The target is a cellulase from Enterobacteriaceae, possibly a single domain of it.

Target sequence: MRTLKFIMLFLLSFKCYSEDMLVGVGIHPTNFNGTTEQLISLLKHYNITTTRTDYPWSSVEKEKGKYTPGNEKLESFISASANNDIKPLLILDYGNPVYEEATLENPKRKPTTDASISAFVNYSLWTVKHFGSKVSMYEIWNEWVQGSGKRNLQAGSSIESANMYAKLVSETCAAIKKTNPDKKVIIGSTSPSDRNELKWLSAVLKEKNVLSCIDGLSLHIYASSPNKKLIPEKTVTAVMLFQNFIRNELNLGYNLPLYITEIGVPSLKNNNYNEQDIKDYFEYIIRNFSELGYVKGVWWYDFINDGADKTKKEHNFGMLNENLTGKPIAESMRNNKKIEK

Starting binder sequence: MDRYDLLEILLRIYDMAEDVKDSDELIEVVIKLMKELRKPVDVKELKKLLKKFKKVVGKAKKKGKVSEKLYELMDEFIESLEEFIEQKEKEE

All structures and binding outcomes here are computational predictions, and none has been measured.

Q: Step 1 is Y4E+L7T, in the binder's first helix. Tyr4 rests against the target's Leu241 and Asn244 and hydrogen-bonds to its Arg247, while binder Leu7 meets target Thr237. Is this variant predicted to bind better or worse than the template, meaning the best design so far?

A: Far worse, so the starting design remains the template. Glu4 still reaches Leu241 and Asn244 but not Arg247, and Thr7 lies against the target's Met240 and Leu241. Binder Arg38 also loses some of its contact with target Glu233 and Tyr284. Smaller, polar side chains probably cover this largely nonpolar patch poorly, though either swap could be responsible.

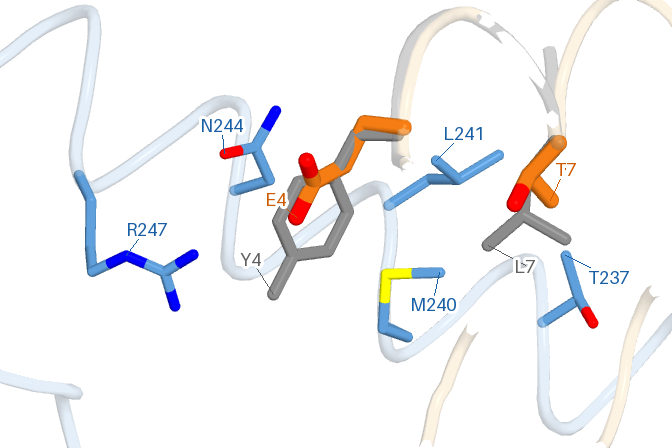
Y4E+L7T beside target Thr237, Met240, Leu241, Asn244 and Arg247, with old side chains in gray, new ones in orange and target residues in blue. Each close-up shows one of several predicted models, with close polar atoms joined by dashes; the text goes by what most predictions agree on, which may be fewer bonds.

Q: Step 2 is L11E+R38Q. Leu11, in the binder's first helix, touches target Lys234, Thr237 and Leu241. Arg38, in its second helix, lies against target Glu233, Val236 and Met240, forms a salt bridge with Glu233, and hydrogen-bonds to Tyr284 and Asn288. Are these swaps likely to make the binder stickier?

A: No, likely less sticky, and the template stays. Glu11 pairs with Lys234 but leaves Leu241. Gln38 keeps Val236 and Met240 and hydrogen-bonds to Thr237, Tyr284 and the Glu233 backbone, while binder Tyr4 loses its bond to target Arg247. The new polar contacts may not repay the cost of shedding water, but the two swaps cannot be judged separately.

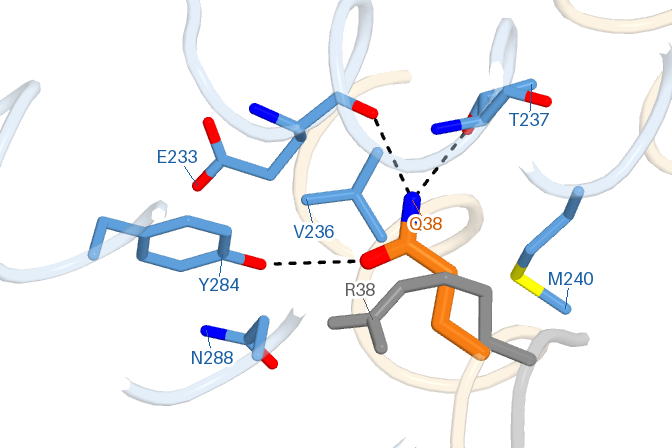
R38Q with target Glu233, Val236, Thr237, Met240, Tyr284 and Asn288.

Q: Step 3 is L7M+L11R. Binder Leu7 and Leu11 sit a helical turn apart and share target Thr237, with Leu11 also touching Lys234 and Leu241. Would the predictions prefer this variant for engaging the target?

A: No, the template is predicted to bind better and is kept. Met7 retains Thr237 and adds target Met240, whereas Arg11 touches only Leu241. A positive charge may be unwelcome near Lys234, although Met7 could also contribute to the loss.

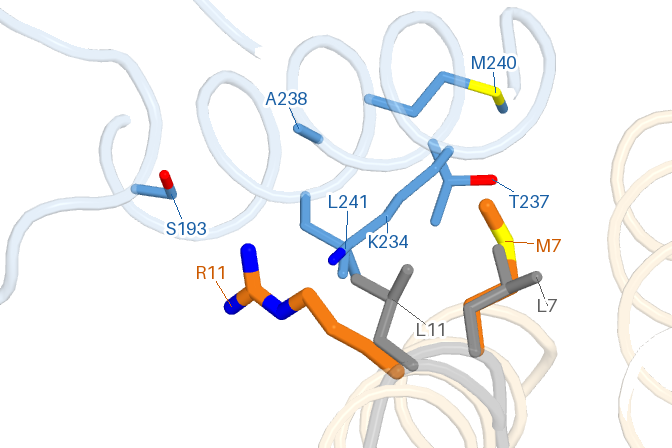
L7M+L11R with target Lys234, Thr237, Met240, Leu241 and nearby residues.

Q: Step 4 is E18K+R38I. Glu18, in the binder's first helix, forms a salt bridge with Lys228 in a target loop. Binder Arg38 covers target Val236 and Met240 and bonds to Glu233, Tyr284 and Asn288. Should we expect better or worse binding?

A: Neither. The prediction is about the same, and the template stands. Lys18 only grazes Lys228, as suits like charges. Ile38 packs against Glu233, Val236 and Met240 without arginine's polar bonds, and binder Tyr4 trades target Arg247 for Met240. The swaps may each matter little, or their effects may cancel.

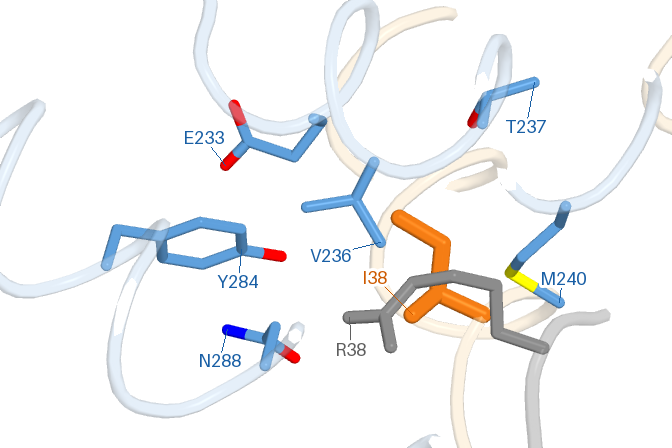
R38I with target Glu233, Val236, Thr237, Met240, Tyr284 and Asn288.

Q: Step 5 is E8Q+D15E, in the binder's first helix. Glu8 leans on target Leu241, and Asp15 forms a salt bridge with target Lys234. Is the binder likely to become stickier?

A: No, likely less sticky, so neither swap is kept. Gln8 hardly reaches Leu241, and Glu15 is almost out of contact with Lys234. Glutamate preserves the charge at position 15, but its extra length may spoil the geometry of the pairing. The loss could come from either position.

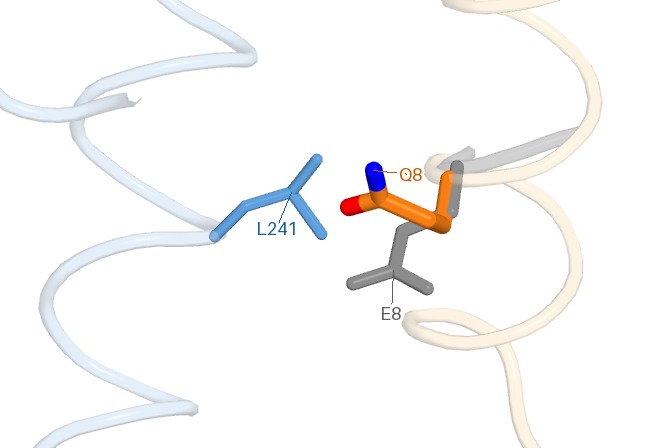
E8Q with target Leu241.

Q: Step 6 is L11D alone, replacing the binder leucine that lies against target Lys234, Thr237 and Leu241. Would this variant be preferred over the template?

A: No, neither is predicted to bind better, and Leu11 stays. Asp11 forms a salt bridge with Lys234 and still touches Leu241. Binder Met34 picks up target Thr237, and binder Tyr4 shifts from Leu241 to Met240. The charge pair plausibly offsets the lost nonpolar bulk. Since an acid can be tolerated here, the setback in step 2 may reflect glutamate's length or the accompanying R38Q.

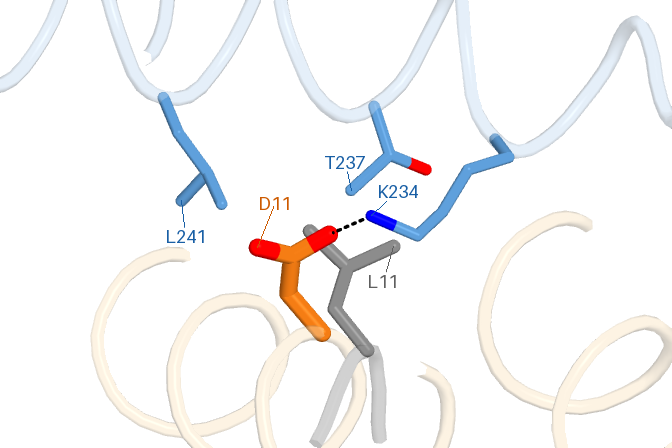
L11D with target Lys234, Thr237 and Leu241.

Q: Step 7 is Y4Q alone. Binder Tyr4 packs against target Leu241 and Asn244 and hydrogen-bonds to Arg247. Is the variant predicted to bind better or worse?

A: Far worse, and the template is unchanged. The modelled placement of this binder is too uncertain to assign contacts to Gln4. Together with step 1, the result suggests that position 4 needs a substantial nonpolar surface, which a flexible polar side chain cannot supply.

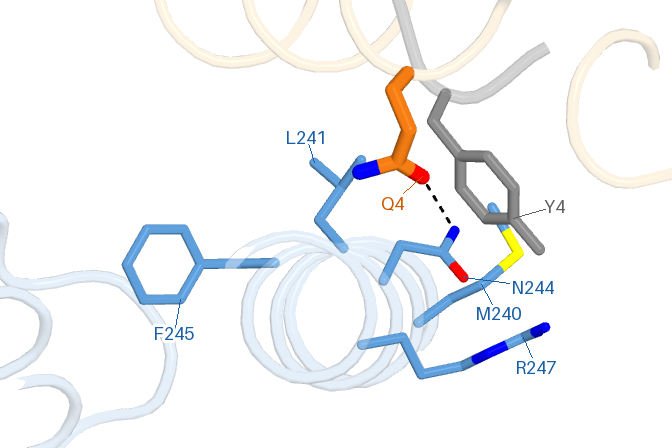
Y4Q with target Met240, Leu241, Asn244, Phe245 and Arg247.

Q: Step 8 is E18S+D19S. Binder Glu18, at the end of the first helix, and Asp19, in the following loop, each form a salt bridge with target Lys228. Are serines likely to make the binder stickier?

A: No, likely less sticky, so both acids stay. Ser18 scarcely touches Lys228, and Ser19 has no consistent contact with the target. Short, neutral side chains probably leave the lysine without a partner, though the share of each swap is unknown.

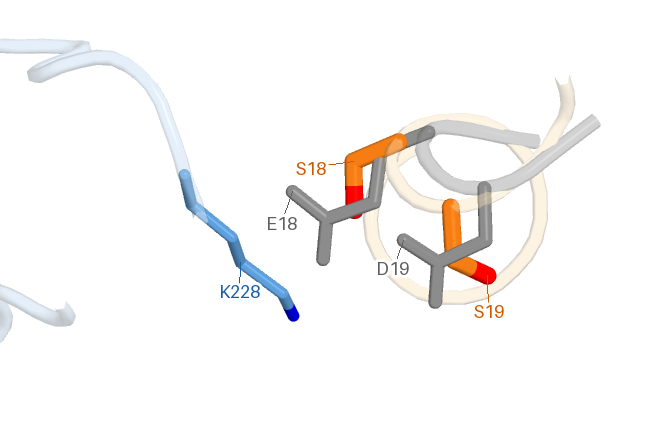
E18S+D19S with target Lys228.

Q: Step 9 is R38W. Binder Arg38 lies across target Val236 and Met240 and makes polar bonds to Glu233, Tyr284 and Asn288. Would the predictions prefer tryptophan here?

A: No, the two are expected to bind about equally, and the template holds. Trp38 packs against Glu233, Val236, Met240 and Tyr284 and hydrogen-bonds to target Thr237. Meanwhile, binder Ile31 loses target Ile231. The large ring may gain contact locally while nudging the rest of the second helix out of place.

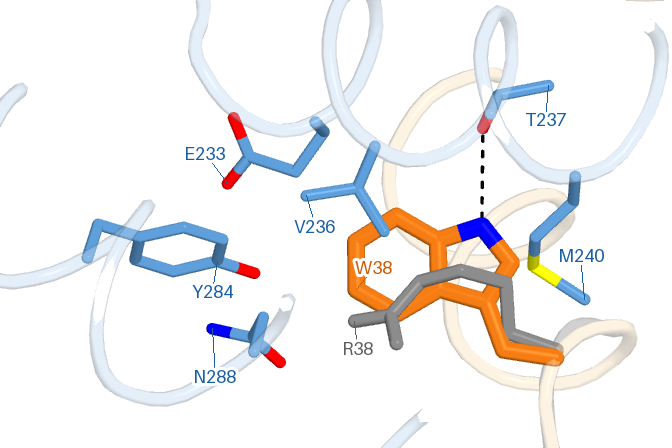
R38W with target Glu233, Val236, Thr237, Met240, Tyr284 and Asn288.

Q: Step 10 is R38I alone, again replacing the binder arginine that covers target Val236 and Met240 and bonds to Glu233, Tyr284 and Asn288. Is binding predicted to be better or worse?

A: Better, and this variant becomes the template. Ile38 sits against Glu233, Val236 and Met240. Binder Tyr4 and Leu7 now also reach Met240, and binder Lys35 forms a salt bridge with Glu233. A compact nonpolar side chain seems to let both helices close around Met240. Tyr4 loses its hydrogen bond to target Arg247, so that bond appears dispensable. Step 4 differs from this variant only by E18K, which suggests that the charge reversal cancelled the benefit there.

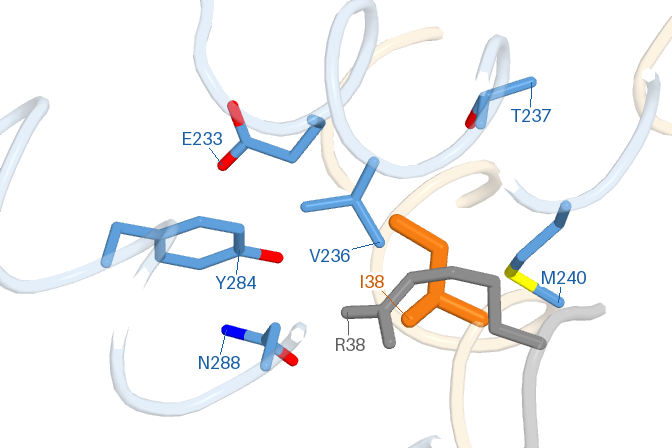
R38I with target Glu233, Val236, Thr237, Met240, Tyr284 and Asn288.

Q: Step 11 is Y4I. In the new template, binder Tyr4 rests on target Met240, Leu241 and Asn244. Is isoleucine likely to make the binder stickier?

A: No, likely unchanged, and Tyr4 is retained. Ile4 keeps Met240 and Asn244 but lets go of Leu241. Set against the glutamine and glutamate variants, this suggests that nonpolar character matters more than the ring or its hydroxyl, although those variants were made on the earlier template.

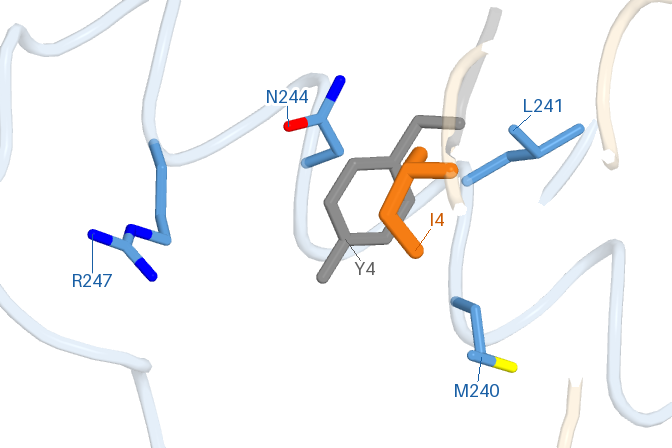
Y4I with target Met240, Leu241, Asn244 and Arg247.

Q: Step 12 is I31A+F84Y. Ile31, in the binder's second helix, packs against target Ile231 and Glu233. Phe84, in its fourth helix, has no regular contact with the target. Would this variant be preferred?

A: No, the template is predicted to bind far better and remains in place. Ala31 only brushes Ile231 and Glu233, and Tyr84 stays off the interface. Binder Leu7 loses target Met240, and the salt bridge from binder Lys35 to Glu233 disappears. Shrinking position 31 probably removes a nonpolar support, but Tyr84 could also disturb the binder's own fold.

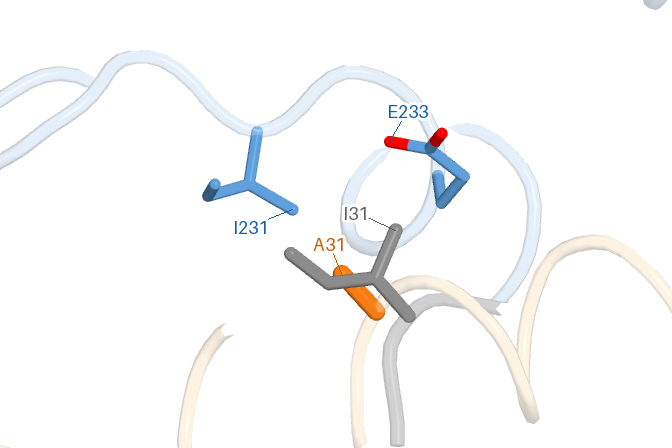
I31A with target Ile231 and Glu233.

Q: Step 13 is K35D+K69E. Lys35, in the binder's second helix, touches target Glu233 and forms a salt bridge with it. Lys69, in the fourth helix, makes no lasting contact with the target. Should we expect better or worse binding?

A: Better, by prediction, and both swaps enter the template. Asp35 packs against target Tyr284 and hydrogen-bonds to it, and binder Ile38 gains target Asn288. Glu69 remains off the interface. Asp35 also sits near the like-charged Glu233, so the contacts explain the gain only in part. The Tyr284 contact may outweigh that repulsion, or the more negative overall charge may help. Neither swap is tested alone.

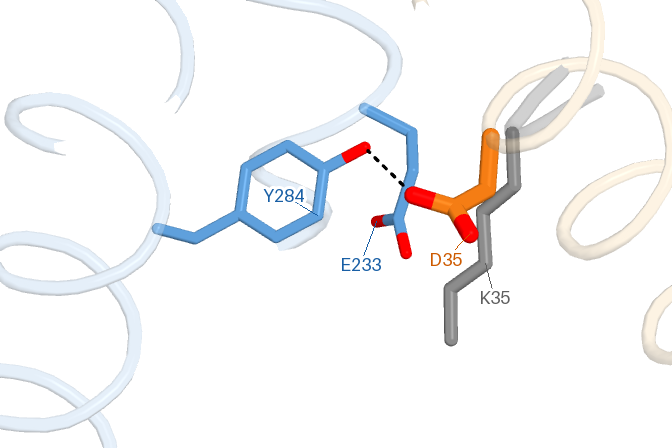
K35D with target Glu233 and Tyr284.

Q: Step 14 is V43P. Val43, in the binder's third helix, has no steady contact with the target. Is proline likely to make the binder stickier?

A: No, likely unchanged, so Val43 stays. Pro43 does not engage the target either. Proline can disrupt a helix, but it is often tolerated near the start of one, which may be the case here.

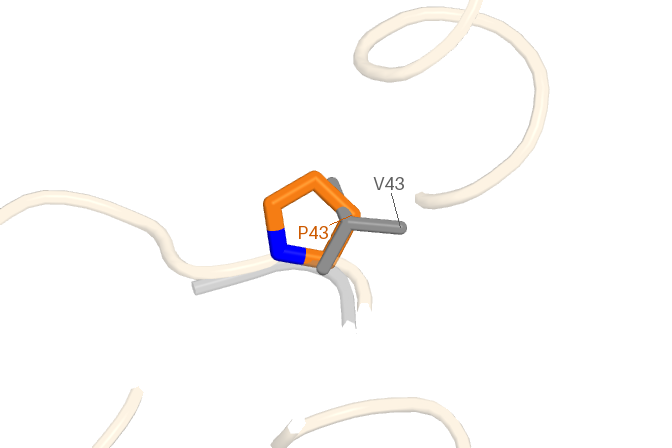
V43P, with no target residue close enough to be drawn.

The best design overall carries K35D+R38I+K69E. It has a confidently modelled interface and is predicted to bind far better than the starting design.

Final binder sequence: MDRYDLLEILLRIYDMAEDVKDSDELIEVVIKLMDELIKPVDVKELKKLLKKFKKVVGKAKKKGKVSEELYELMDEFIESLEEFIEQKEKEE

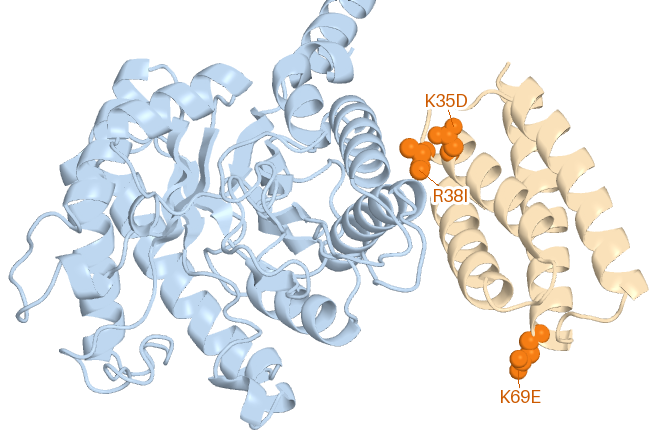
The final complex, with the target in pale blue, the binder in pale orange and the side chains that differ from the start as orange spheres.

The predictions favor a binder whose first two helices cover the target's Val236, Thr237, Met240 and Leu241 with nonpolar side chains. Binder position 4 suits tyrosine or isoleucine, and position 38 does better with compact isoleucine than with arginine or tryptophan. Leu7 and Ile31, the latter facing target Ile231, look worth keeping, though each is changed only alongside another swap. Position 11 accepts leucine, or an aspartate that pairs with target Lys234.

Around this patch, the predictions favor acids facing the target's lysines: binder Asp15 for Lys234, and Glu18, perhaps with Asp19, for Lys228. The best design also places Asp35 against target Tyr284, a choice supported only in combination with Glu69. The predictions argue against glutamine at position 4 and, from paired swaps, against glutamate there, a small residue at 31, positive charges at 11 or 18, and removing the acids beside Lys228. Extra hydrogen bonds and salt bridges do not by themselves bring stronger predicted binding.